Biochemist: The target is a DUF6389 family protein, with this sequence: MDRDAYLPALRRILDTRAADVTARLRRVAEVAAGPDAARVQGIVVDVFPDQDGEGTFDVWARFEGPDLFVLNKPIDDVRHLFGVVHTEDGLEPAVPEPDGGGTGFDPAEAIVEVVTAWIEEIWVSVGSTVPLEVVHSGD

The starting design is a 64-residue minibinder: MSEEERRREREAMVLIIIHESVMKGRIIPSEVYKKIEEEFAKIKDPEELKRRVREILEEADRAQ

Folding the sequences together gives this model.
Amino acid sequence: MDRDAYLPALRRILDTRAADVTARLRRVAEVAAGPDAARVQGIVVDVFPDQDGEGTFDVWARFEGPDLFVLNKPIDDVRHLFGVVHTEDGLEPAVPEPDGGGTGFDPAEAIVEVVTAWIEEIWVSVGSTVPLEVVHSGD
Amino acid sequence: MSEEERRREREAMVLIIIHESVMKGRIIPSEVYKKIEEEFAKIKDPEELKRRVREILEEADRAQ
């Protein structure tokens, strides 16, 4: 699959999870406005592309701020926004494979690009004033 | 990679390990979080840090 087909195909899969991810990010925003608001300096969304080039990845949210691990305790159960697992029936969800003929693009860069736009659109819809940054991580 | 980027990556990795424990149904006491913060400040090698954090969480789980 070439890049011009890959990006929209991946985006379509992400959109099927948008309601759940929006709910998780709304919970994150709610906690950020709660008792620890003065300590929450921002939200980082980490994108971890797989190292095998199979087109799998994980997306995680976390707070930045002092006492980082304690700060994240209230959202520990909702931080994993998106992930892909191998099953007997293939990938779940069935994200597109980037290794089609003429694959002259970097799958990790493409994944980060699509996920960044997707998360930023969701964050706009959540309406929080807390800064959010999407980061390519784990490489 | 800058030292700030390395620190952020270590933070992200430790938080993922903690999440894995929470999803197994573990209740992690605040003192365990504080122990993890202490080790994070001491250990700069990412692989050593991950091993140590997992060890702390397993010890805490066995104490329950």

Where does it sit?

Structural biologist: Its two helices meet a helical stretch of the target, including F69, K73 and D76, and neighboring strands bearing F48, W60 and R62. Every structure and binding effect here is predicted, not measured.

Biochemist: Call the best design so far the reference. The first round makes mutations I28T, in the binder's loop, and S30D, in helix 2. The I28 backbone and S30 both hydrogen-bond to target K73. Would the pair help or hurt?

Structural biologist: Help greatly, by prediction, and this becomes the reference. T28 keeps the backbone bond, while D30 forms a salt bridge with K73 and touches target V70. Pairing opposite charges is a plausible reason, though neither mutation is tried alone.

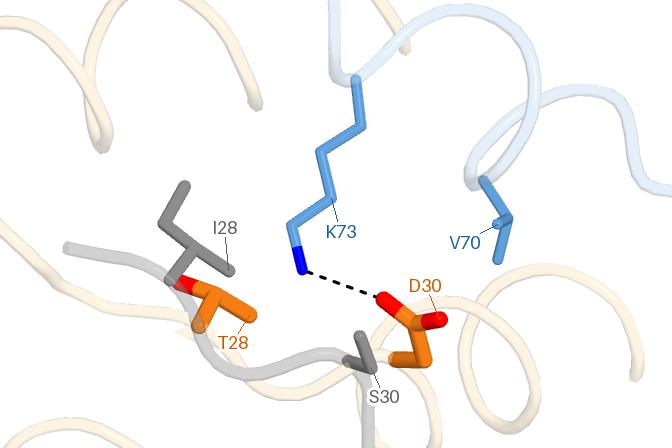
I28T and S30D beside target V70 and K73, with old side chains gray, new ones orange and target residues blue. Throughout, dashed lines are the polar contacts of just the one model drawn; the discussion ignores those that don't recur across predictions.

Biochemist: Binder H19, in helix 1, touches target W60 and D76 and hydrogen-bonds to the D76 backbone. True or false: H19L would favor binding.

Structural biologist: False; it is predicted to disfavor binding strongly. The variant cannot be placed reliably on the target. Leucine's side chain cannot hydrogen-bond, which may explain the loss.

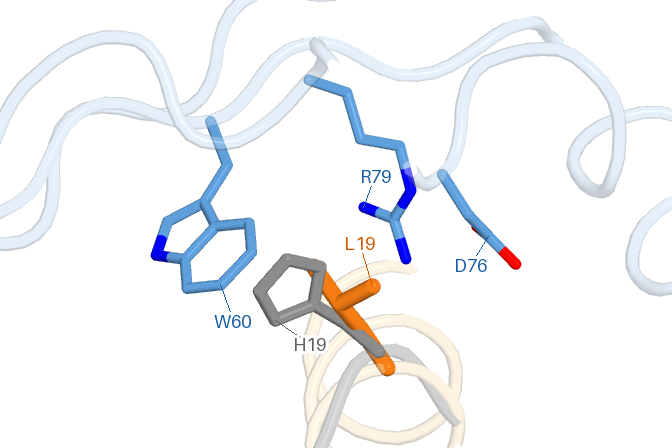
H19L with target W60, D76 and R79.

Biochemist: Binder I16, also in helix 1, rests against the rings of target F48 and W60. Any binding penalty from I16M?

Structural biologist: None predicted, and no bonus either, so I16 stays. Methionine keeps W60 but loses F48. A flexible hydrophobic chain seems an adequate substitute here.

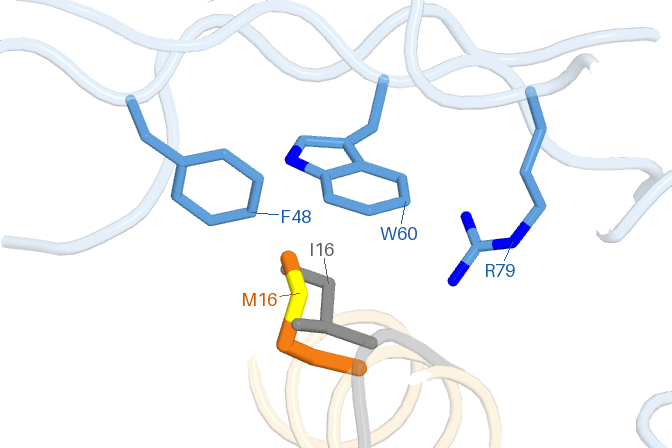
I16M near target F48, W60 and R79.

Biochemist: In helix 1, binder L15 contacts target R62, F69 and N72, with a backbone hydrogen bond to R79, and binder V22 touches target D76. Tell me if L15V with V22W compromises binding.

Structural biologist: Yes, modelled binding is compromised. W22 reaches target D76 and D77, but V15 touches only R62 and R79, without the backbone bond. Valine may be too short to reach F69 and N72, although the tryptophan could share the blame.

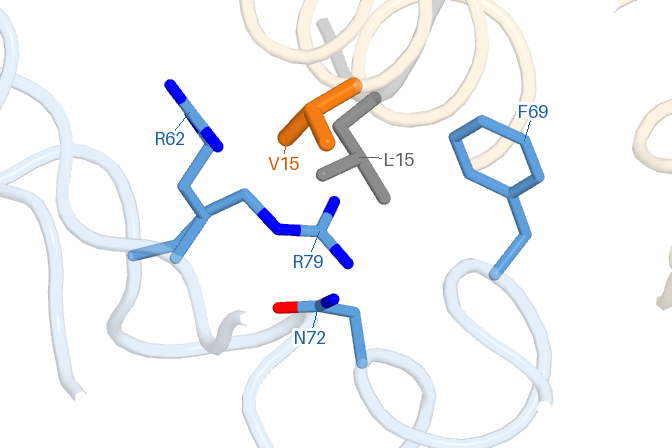
L15V among target R62, F69, N72 and R79.

Biochemist: Binder E9, early in helix 1, hydrogen-bonds to the backbone of G138 in a target loop. Would E9L help or hurt?

Structural biologist: It is predicted to help, and L9 joins the reference. Leucine gives up the hydrogen bond and lies against G138. Glycine leaves its backbone accessible, and covering that with a nonpolar group may cost less than stripping water from a carboxylate.

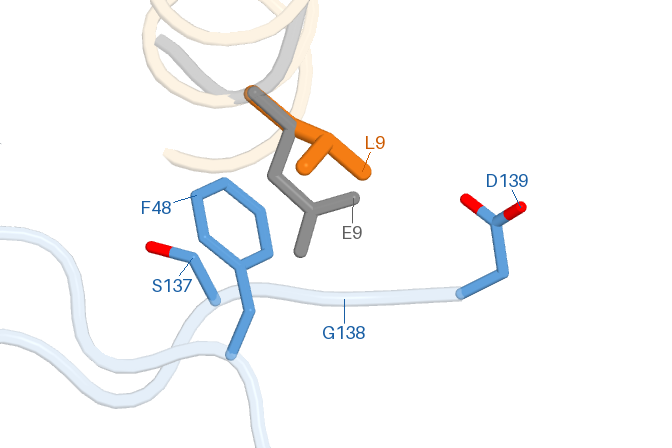
E9L beside target F48, S137, G138 and D139.

Biochemist: Binder F40, in helix 2, leans on target F69. True or false: F40L would improve on the reference.

Structural biologist: False; predicted binding weakens. L40 makes no lasting target contact, and binder D30 loses its salt bridge to target K73. The aromatic ring probably supplies the reach to F69 that keeps helix 2 seated.

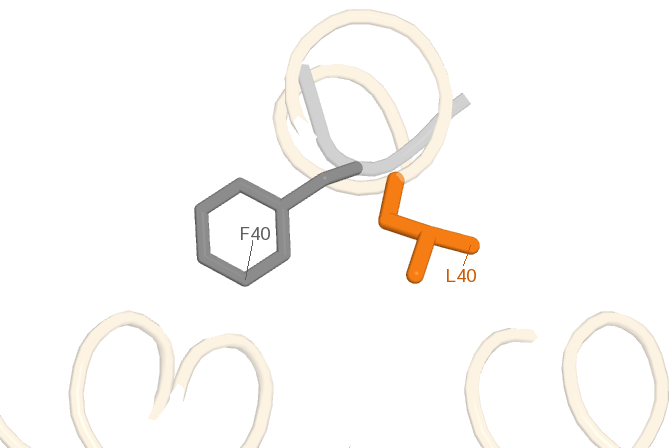
F40L, with the old binder laid onto the new pose.

Biochemist: Binder R8, in helix 1, forms salt bridges with target E64 and E133, and a backbone hydrogen bond with the like-charged R62. Any penalty from R8W?

Structural biologist: Yes, a large predicted penalty. No trustworthy arrangement of the complex emerges. Tryptophan is bulky and neutral, so it presumably cannot replace arginine beside those glutamates.

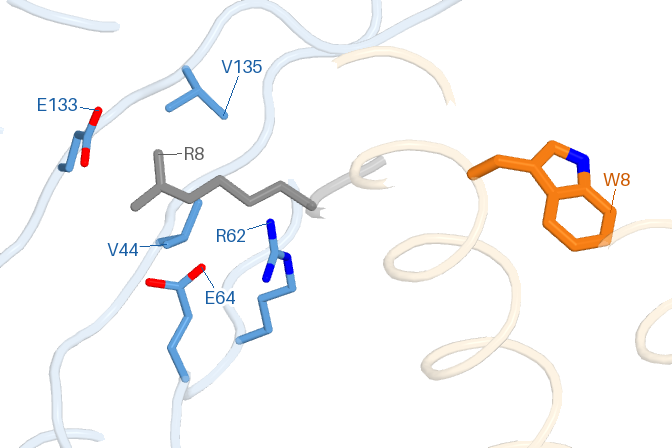
R8W laid onto the earlier design's pose, near target R62, E64 and E133.

Biochemist: The next round combines I16F and F40L. Binder I16 touches target F48 and W60, and binder F40 touches target F69. Tell me if this compromises binding.

Structural biologist: Yes, severely in the prediction, and the binder's position becomes uncertain. F40L alone costs less against the same reference, so I16F appears to add harm. Since methionine is tolerated, the trouble may be fitting a rigid ring against the target's aromatics.

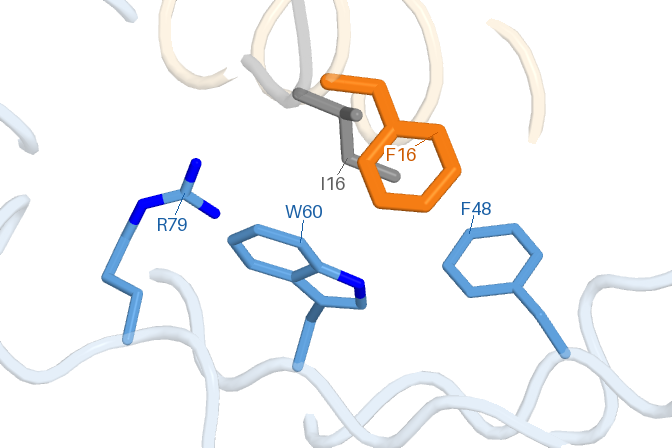
I16F with target F48, W60 and R79.

Biochemist: Binder L15 lies against target R62, F69 and N72, while the backbone of binder T28 bonds to target K73. Would L15E with T28V help or hurt?

Structural biologist: Hurt badly, by prediction, leaving no dependable contacts to read. Burying a charge beside F69 is a likely cost, even with arginine nearby. Valine could in principle keep a backbone bond, but its effect is not separated out.

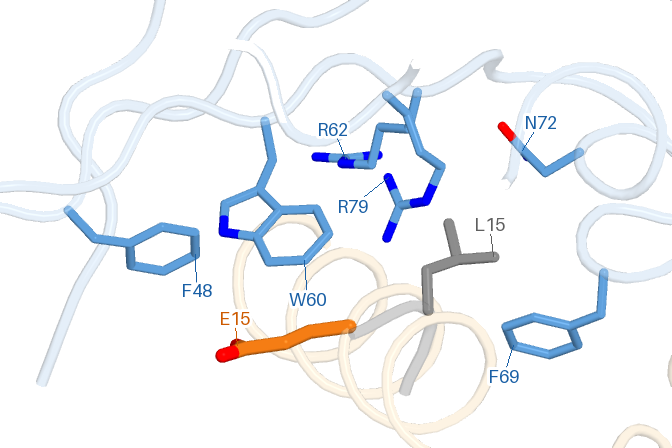
L15E laid onto the earlier design's pose, among target R62, F69, N72 and R79.

Biochemist: Binder L9 covers target G138. Binder H19 touches target W60 and, in this reference, hydrogen-bonds to both the backbone and side chain of D76. True or false: L9A with H19D would favor binding.

Structural biologist: False; computed binding is far weaker. A9 has no persistent partner, and D19 keeps W60 but loses D76. Aspartate is shorter than histidine and may be repelled by D76, while alanine seems too small to cover G138. Either could contribute.

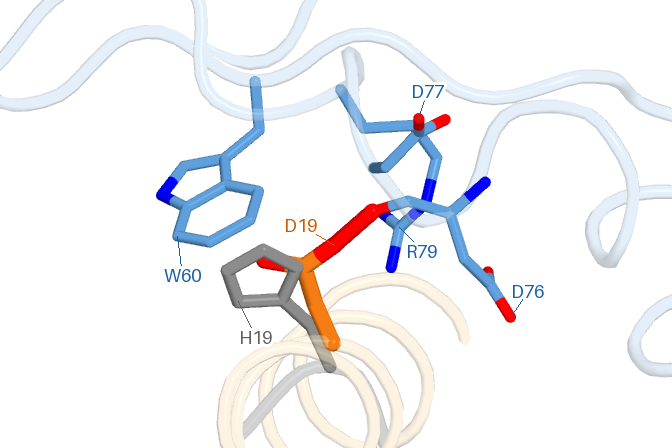
H19D near target W60, D76, D77 and R79.

Biochemist: Binder A12, in helix 1, sits against R62 on a target strand. Any penalty from A12M?

Structural biologist: Yes, a heavy one is predicted, with no convincing fit to the target. Alanine's methyl group may be all there is room for where the helix approaches the strands.

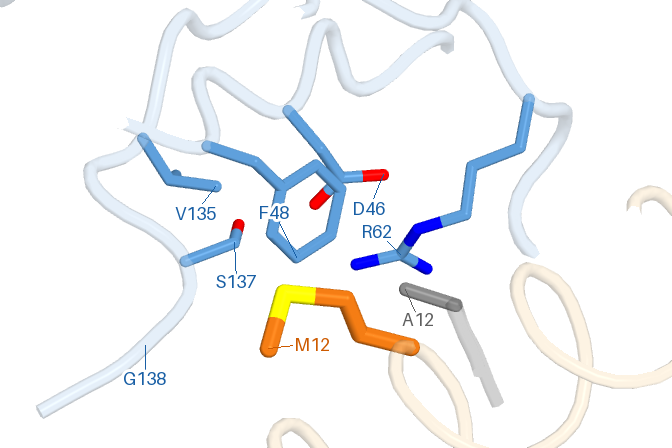
A12M with target D46, F48, R62 and V135.

Biochemist: At that same alanine against target R62, tell me if A12L compromises binding.

Structural biologist: Yes, expected binding drops sharply, and the placement is again unreliable. Both a flexible and a branched hydrophobic chain fare poorly, which points to size as the limit.

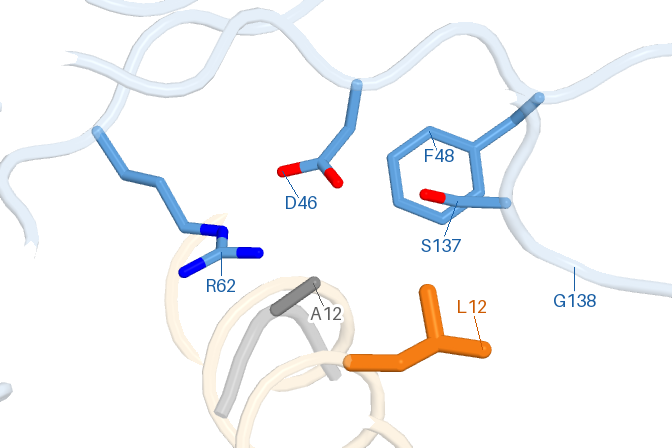
A12L with target D46, F48 and R62.

Biochemist: Now H19F with E37K. Binder H19 engages target W60 and D76; binder E37, in helix 2, touches target F69 and the like-charged D67. Would these help or hurt?

Structural biologist: Hurt, by a wide predicted margin, and the binding geometry is unresolved. Lysine might be expected to suit D67, but its own effect is unknown. Every variant replacing H19 does much worse, consistent with a need for histidine's hydrogen bonds to D76.

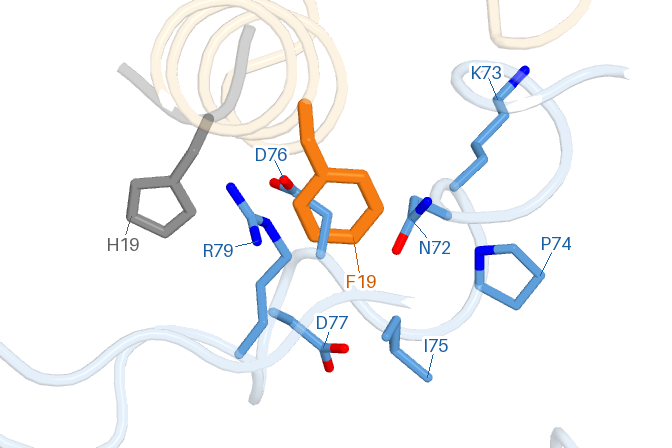
H19F laid onto the earlier design's pose, near target N72, K73, D76 and R79.

Biochemist: In helix 1, binder E11 forms a salt bridge with target R62, touches L68 and lies near E64. Binder K24 has no regular target contact. True or false: E11I with K24A would favor binding.

Structural biologist: True, as modelled, and both enter the reference. I11 nestles against R62 and L68. Binder A12 shifts its contact from target R62 to F48, and binder R8 loses its bridge to E64. Nonpolar contact and relief of repulsion from E64 may outweigh the lost salt bridges, though helix-friendly A24 could also contribute.

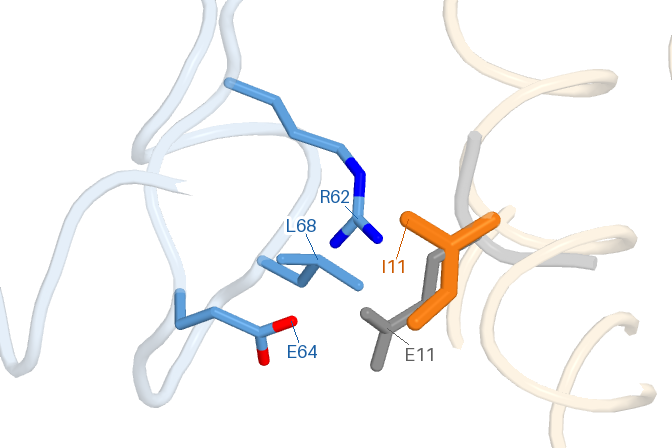
E11I beside target R62, E64 and L68.

Biochemist: Binder L15 now touches target R62, F69, N72 and R79, keeping its backbone bond to R79. Any penalty from L15I?

Structural biologist: Yes, a predicted penalty. Isoleucine touches the same residues, but the backbone bond disappears, and binder H19 loses its bond to the target's D76 side chain. Branching next to the backbone, which valine shares, may shift how the helix sits.

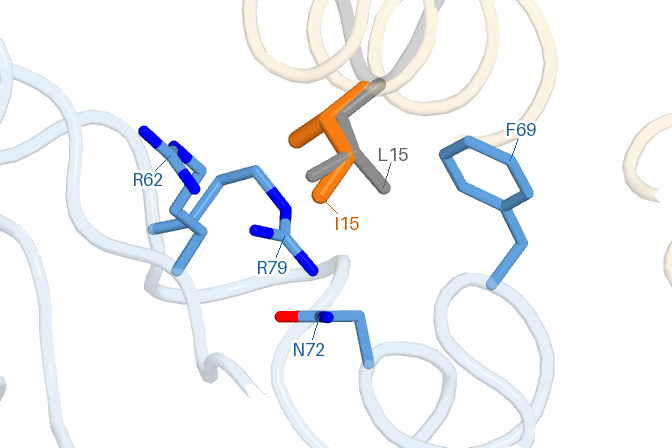
L15I among target R62, F69, N72 and R79.

Biochemist: Take that same leucine together with binder I18, which meets target F69 from the next helical turn. Tell me if L15F with I18Q compromises binding.

Structural biologist: Yes, predicted binding suffers greatly, and no clear docking position emerges. Phenylalanine may crowd leucine's space, while glutamine puts a polar group against F69. This round cannot distinguish those costs.

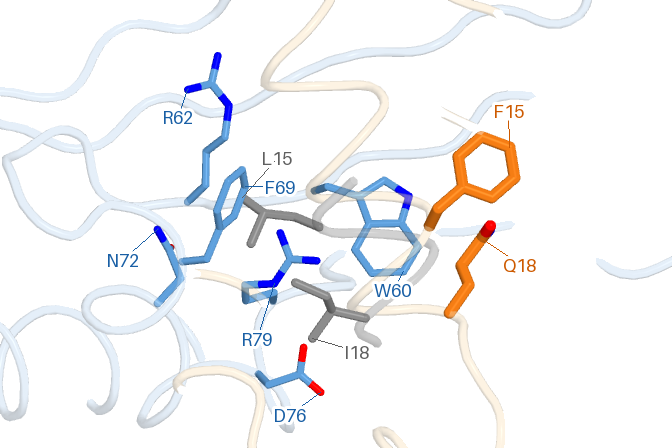
L15F and I18Q laid onto the earlier design's pose, near target R62, F69, N72 and R79.

Biochemist: Binder V14, in helix 1, also touches target F69. Would V14F help or hurt?

Structural biologist: Hurt a great deal, the prediction says. F14 still meets F69, but binder I11 loses target R62 and binder A12 loses target F48, while binder R8 regains target E64 and binder L9 reaches target S137. The larger ring may nudge the helix, but these mixed changes do not explain so large a loss.

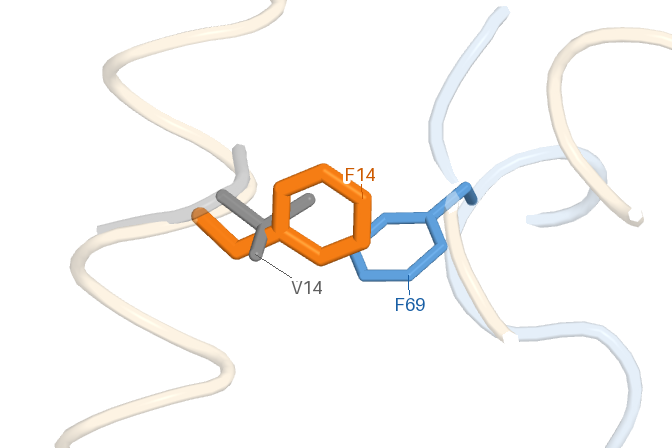
V14F beside target F69.

Biochemist: Which design comes out best overall?

Structural biologist: The one carrying E9L, E11I, K24A, I28T and S30D. It is predicted to bind far better than the start, with a confidently modelled interface. Its sequence is: MSEEERRRLRIAMVLIIIHESVMAGRITPDEVYKKIEEEFAKIKDPEELKRRVREILEEADRAQ

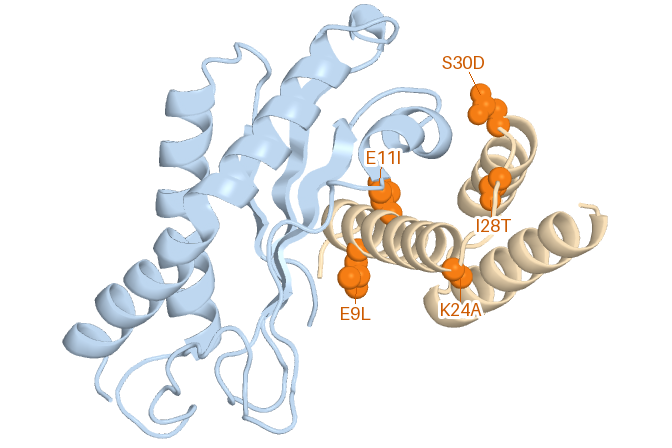
The whole final complex, with the target pale blue, the binder pale orange and side chains that differ from the start as orange spheres.

Biochemist: So what does this target want from a binder?

Structural biologist: The predictions favor a closely fitted hydrophobic center. Binder V14, L15, I18, Y33, I36 and F40 surround target F69, with leucine preferred at 15 and phenylalanine at 40; positions 33 and 36 are never varied. Facing the strands, they favor a small alanine at 12 and isoleucine or methionine at 16.

Around that center, they favor specific polar partners: binder H19 for target D76, and binder R8 for target E133. Leucine at 9 suits target G138. Aspartate at 30, facing target K73, and isoleucine at 11, against target R62 and L68, also appear favorable, although each arrives with a second mutation.

They argue against added bulk at binder positions 12 and 14, a ring at 16, branching near the backbone at 15, shortening F40, and giving up R8's charge or H19's hydrogen bonds.